Recognition of an AraC family transcriptional regulator by an antibody Fv

The site on this AraC family transcriptional regulator posed a problem in polar recognition. Its helices and loops displayed mainly serines, glutamines and arginines, groups that are comfortable in water. A binder had to replace that water with well-aimed hydrogen bonds, and each arginine could be met either through its charge or through its flat guanidinium group and aliphatic stem.

The target sequence was: MSRTSFTLKFKEKVAVFAIEYLTRWRMTVAGDRLVNSSTSVSAIARSLGYESQSAFSAAFKRVKGCSPRQYGPDGQSVGGAALVN

The starting Fv was: VH: EVQLQESGPSLVKPSQTLSLTCSVTGDSITSDDWSWIRKFPGNKLEYMGYIFGDGYTNYHPSLKSRISITRDTSKNQYYLQLNSVTTEDTATYYCASEESLVWGAGTTVTVSS VL: DIVLTQSPATLSVTPGDSVSLSCRASQSVEDNLHWYQQKSHESPRLLIKYASTLASGIPSRFSGSGSGTDFTLSINSVETEDFGMYFCQQDYTNTQTFGGGTKLEIK

No binding was measured, and every structure and outcome here was a computed prediction. Antibody residues carry the prefix H: or L: for the heavy or light chain and are numbered sequentially along each chain, rather than by an antibody convention. Target residues carry no prefix.

In the starting model, the light chain engaged S38 to R46, while the heavy chain reached Q53, S54, R69 and Q70. Each candidate was built from, and compared with, the best design so far, called the incumbent.

The first candidate carried H:Y56->F/H:Y59->L/L:T93->N, and the predicted outcome for binding was a decline. H:Y56, in CDR-H2, had hydrogen-bonded to Q70 and packed against Q70 and L83. H:Y59 had no consistent contact, and L:T93, in CDR-L3, only grazed S38 to S40. The candidate could not be placed reliably on the target, so its contacts offered no explanation, and it was set aside.

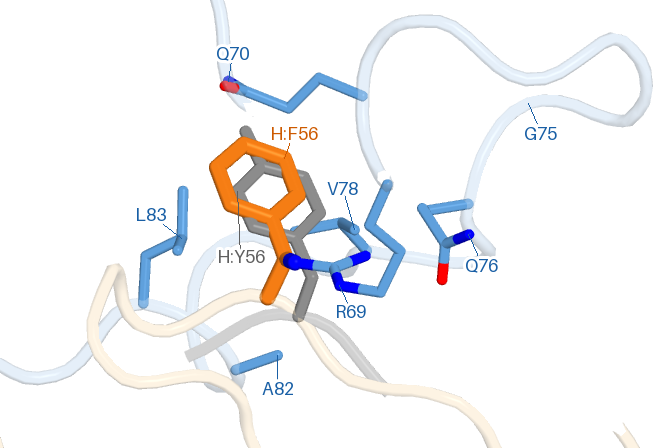
H:Y56->F is shown near Q70 and L83, with the old side chain gray, the new one orange and target residues blue. Throughout, dashed lines are the polar contacts of just the one model drawn; the description keeps to bonds found in a majority of the models.

On its own, H:Y56->F seemed to leave predicted affinity about intact. Phenylalanine gave up the hydrogen bond and the L83 contact but still lay against Q70. The hydroxyl was apparently dispensable, and the earlier decline probably involved the other changes. The incumbent stayed.

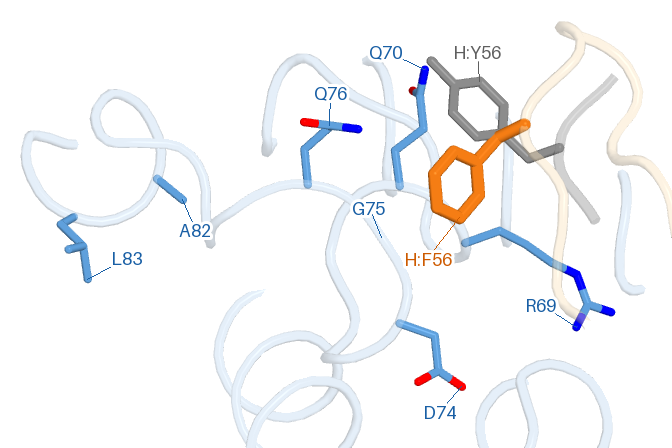
H:Y56->F is shown with R69, Q70 and L83.

With L:Y50->F, the predicted result was an improvement in binding. This CDR-L2 ring rested against R46 both before and after, so the contacts did not explain the gain. An aromatic face suits an arginine side chain, and the hydroxyl had no evident partner on the target. The candidate became the incumbent.

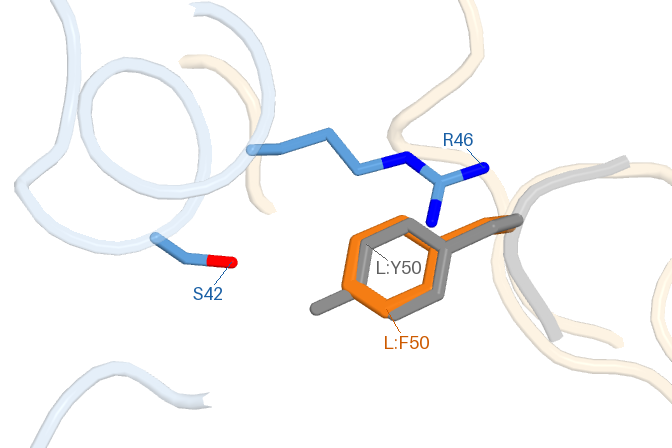
L:Y50->F is shown beside S42 and R46.

The next changes were H:D54->Y/L:F50->D/L:Y92->S, and the computed outcome was a steep decline. H:D54 had been peripheral, but L:F50 had covered R46, and L:Y92 had packed on T39 and A43 while its backbone bonded to S40. No dependable model of the complex emerged. Replacing the light-chain rings with small polar groups plausibly removed needed surface, although the blame could not be divided. None of the changes was kept.

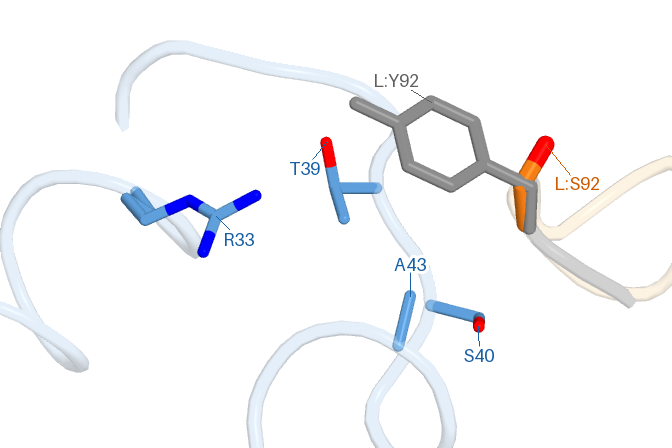
L:Y92->S is shown near T39, S40 and A43, with the variant laid onto the earlier design's pose.

H:F52->W/H:Y56->F/H:N58->R, all in CDR-H2, seemed to enhance predicted affinity. The larger ring of H:W52 kept the contact with R69 and traded S67 for S57. H:F56 lay against R69 and G75, no longer touching Q70. Where H:N58 had only brushed D74, arginine reached it and formed a salt bridge. A broader aromatic face and a new charge pair were both plausible contributors, but neither was tested alone. All three changes passed into the new incumbent.

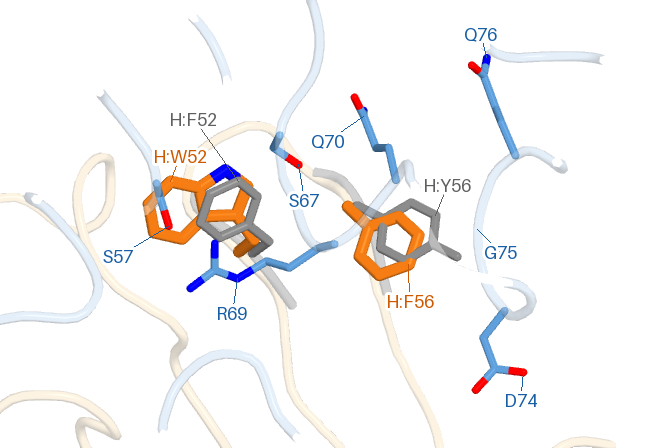
H:Y56->F and H:F52->W are shown with S57, S67, R69, Q70 and G75.

When the binder took on H:W52->H/H:D54->R/L:F50->Y, the result was a large predicted loss of binding. Histidine still met R69, with a smaller ring, but lost S57. H:R54 put a positive charge near K61, where aspartate had merely skirted S67 and Q70. The light-chain ring stayed on R46. Repulsion and reduced packing might both have contributed, and the incumbent stood.

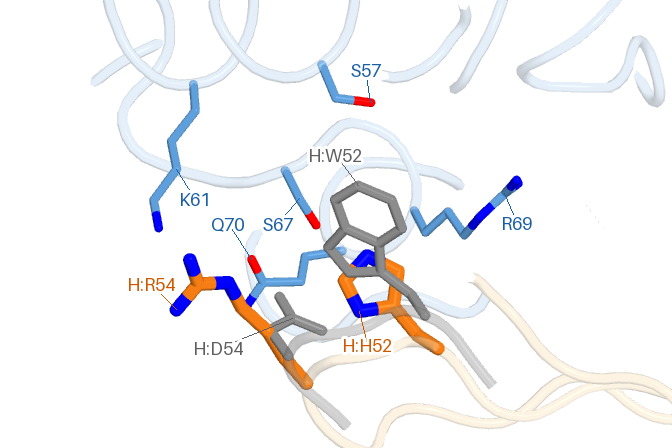
H:W52->H and H:D54->R are shown with S57, K61 and R69.

A single change followed in CDR-L1, L:D31->E, with essentially no change in computed binding. The longer acid preserved the salt bridge to R46, and neighbouring L:E30 gained one to R33. The flexible arginine seemed to accept either length of acid, and the additional pair brought no evident benefit. Aspartate was retained.

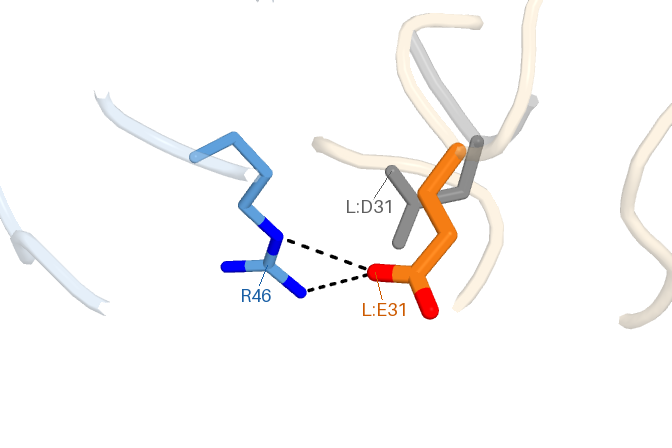
L:D31->E is shown next to R46.

H:D33->G, in CDR-H1, seemed to raise the modelled affinity. Aspartate had packed against R69 and formed a salt bridge with it, whereas glycine made no lasting contact. A backbone hydrogen bond from H:S31 to S54 also disappeared. In exchange, H:W52 and H:E99 packed against Q53, and H:E99 bonded to its backbone. Removing the side chain may have let these neighbours settle closer, or spared the cost of stripping water from a carboxylate. This candidate became the incumbent.

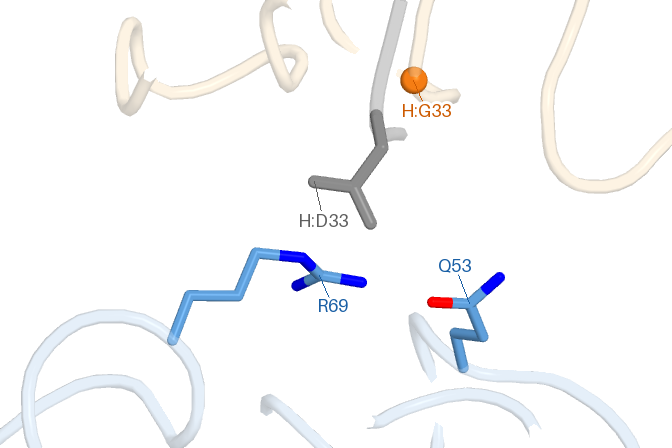
H:D33->G is shown with Q53 and R69.

With H:E99->Y, in CDR-H3, the predicted result was a severe loss of binding. Glutamate had packed on S52 and Q53 and hydrogen-bonded to the backbone of Q53 and S54 and to the S54 side chain. That arrangement suggested a carboxylate capping the start of a helix, where backbone NH groups lack partners. A bulky, neutral phenol could hardly do the same, and the candidate had no reliable placement. Glutamate stayed.

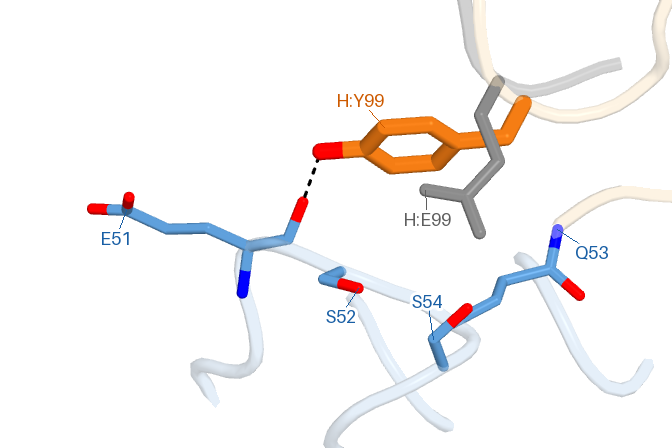
H:E99->Y is shown beside S52, Q53 and S54.

The next change was H:Y50->E, in CDR-H2, and the computed outcome was about the same binding. Tyrosine had packed against R69, while glutamate hardly reached it and formed no salt bridge. H:F56 picked up a contact with D74. The ring thus appeared replaceable, but an acid near an arginine did not guarantee an ion pair. The incumbent was unchanged.

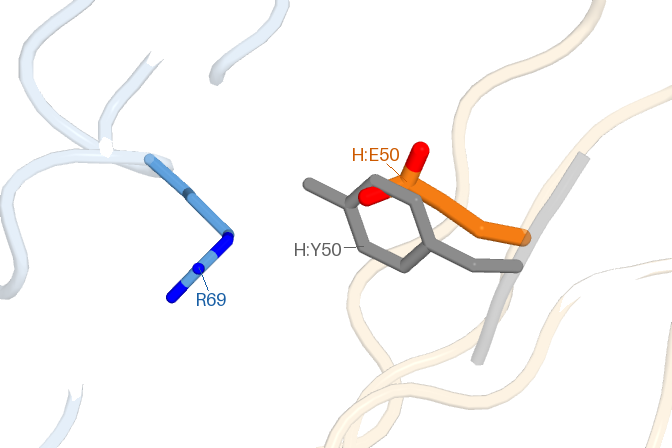
H:Y50->E is shown near R69.

L:N94->G, in CDR-L3, seemed to diminish predicted affinity. Glycine kept the backbone-to-backbone hydrogen bond with S38 but lost the bond from the asparagine side chain to the S38 backbone. A new contact between H:F56 and G75 did not compensate. The missing amide, perhaps together with a looser loop, was the likely cause, and asparagine was kept.

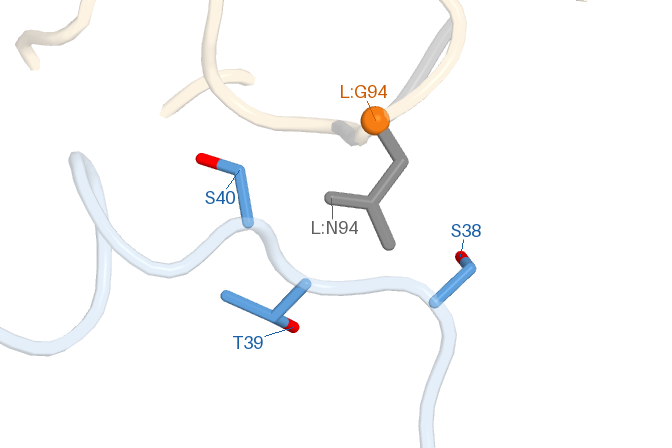
L:N94->G is shown with S38, T39 and S40.

When the binder took on the reversion L:F50->Y alone, the result was no appreciable change in predicted binding. Either ring lay against R46, and H:F56 gained a contact with G75. The earlier advantage of phenylalanine therefore seemed to depend on the rest of the design, and the reversion was unlikely to explain the large loss when it accompanied H:W52->H/H:D54->R. Phenylalanine remained.

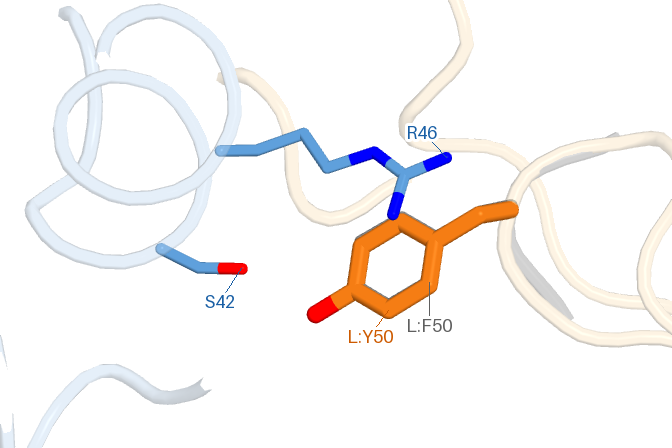
L:F50->Y is shown beside S42 and R46.

Another change was made in CDR-H1, H:S31->F, and the modelled outcome was virtually no change. Serine had only grazed S54, and phenylalanine found no stable partner. Hydrophobic surface apparently added nothing where the target was out of reach, so the change was not adopted.

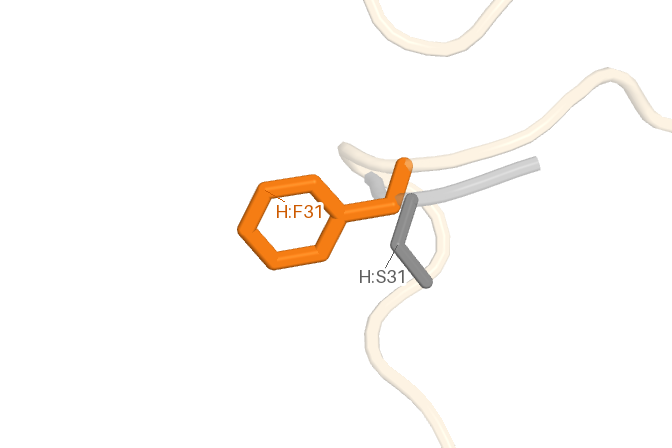
H:S31->F is shown with no target residue close enough to be drawn.

L:N32->Y/L:D91->N/L:Y92->M seemed to diminish computed affinity sharply. The side chains of L:N32, in CDR-L1, and L:D91, in CDR-L3, had both hydrogen-bonded to S42, and neither replacement did. L:Y32 instead bonded to the A43 backbone and packed on A43 and R46. The backbone bonds to S40 survived, but L:M92 lost the packing on T39 and A43. Elsewhere, H:E99 lost its bonds to S54, and L:D31 its packing on R46. The disturbance thus reached the heavy chain, though no single change could be held responsible. The incumbent stood.

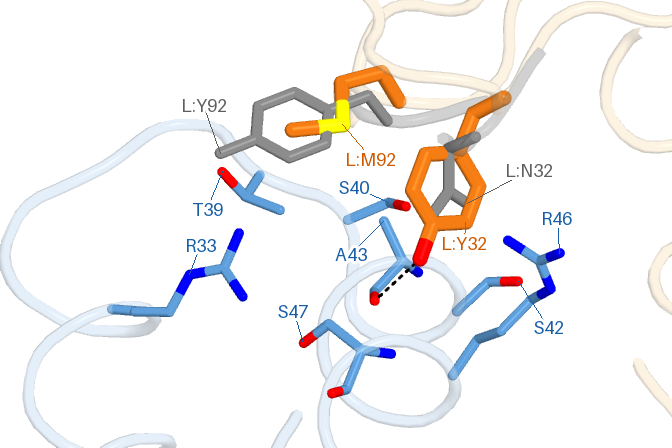
L:Y92->M and L:N32->Y are shown with T39, S40, S42, A43 and R46.

With H:D54->E/L:N32->D/L:F50->Y, the predicted result was a large loss of binding. The Fv adopted a different pose, in which H:E54 formed a salt bridge with R26 and L:Y50 lay on S40 instead of R46. L:D32 still bonded to S42 but no longer packed on A43. The new ion pair belonged to a less favorable arrangement. Since the reversion alone had been neutral, suspicion fell on the other two changes, and the candidate was dropped.

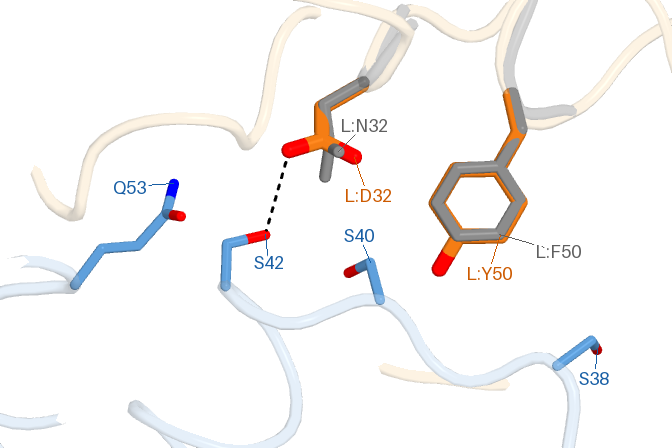
L:N32->D and L:F50->Y are shown with S40 and S42, with the old binder laid onto the new pose.

The best design overall carried H:D33->G/H:F52->W/H:Y56->F/H:N58->R/L:Y50->F. Its interface was modelled with confidence, and it was predicted to bind far better than the starting Fv, although the H:R58 salt bridge was not among its final contacts.

Its sequence was: VH: EVQLQESGPSLVKPSQTLSLTCSVTGDSITSDGWSWIRKFPGNKLEYMGYIWGDGFTRYHPSLKSRISITRDTSKNQYYLQLNSVTTEDTATYYCASEESLVWGAGTTVTVSS VL: DIVLTQSPATLSVTPGDSVSLSCRASQSVEDNLHWYQQKSHESPRLLIKFASTLASGIPSRFSGSGSGTDFTLSINSVETEDFGMYFCQQDYTNTQTFGGGTKLEIK

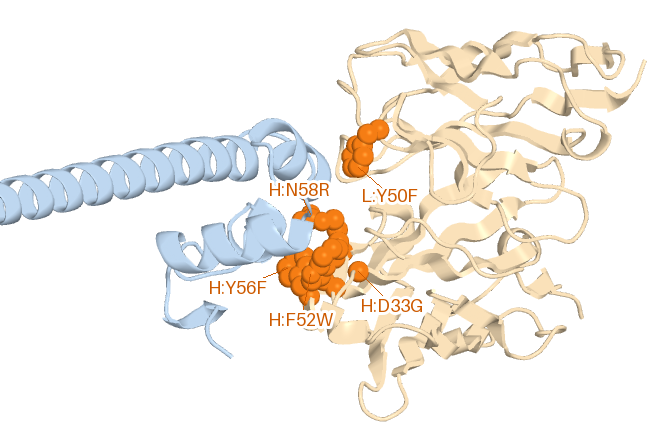
The whole final complex is shown with the target pale blue, the binder pale orange and the side chains that differ from the start as orange spheres.

The predictions favored precise polar anchors flanked by aromatic rings. The clearest anchors were glutamate at H:99, for Q53 and S54, and asparagine at L:94, for the S38 backbone. L:N32 and L:D91 at S42, and L:Y92 over T39 and A43, also appeared worth preserving, although they were changed only in combinations. R46 was well served by an acid of either length at L:31 and a ring at L:50, with phenylalanine at least as good as tyrosine. Around R69, the models favored H:W52 and H:F56, with glycine at H:33 in preference to a salt-bridging aspartate.

The predictions argued against a bulky ring in place of H:E99 and against removing the L:N94 side chain. Less certainly, they discouraged disturbing the hydrogen bonds to S42, replacing the light-chain rings with small polar groups, and placing a positive charge near K61. An extra ion pair or an unpartnered ring at the rim brought no predicted benefit.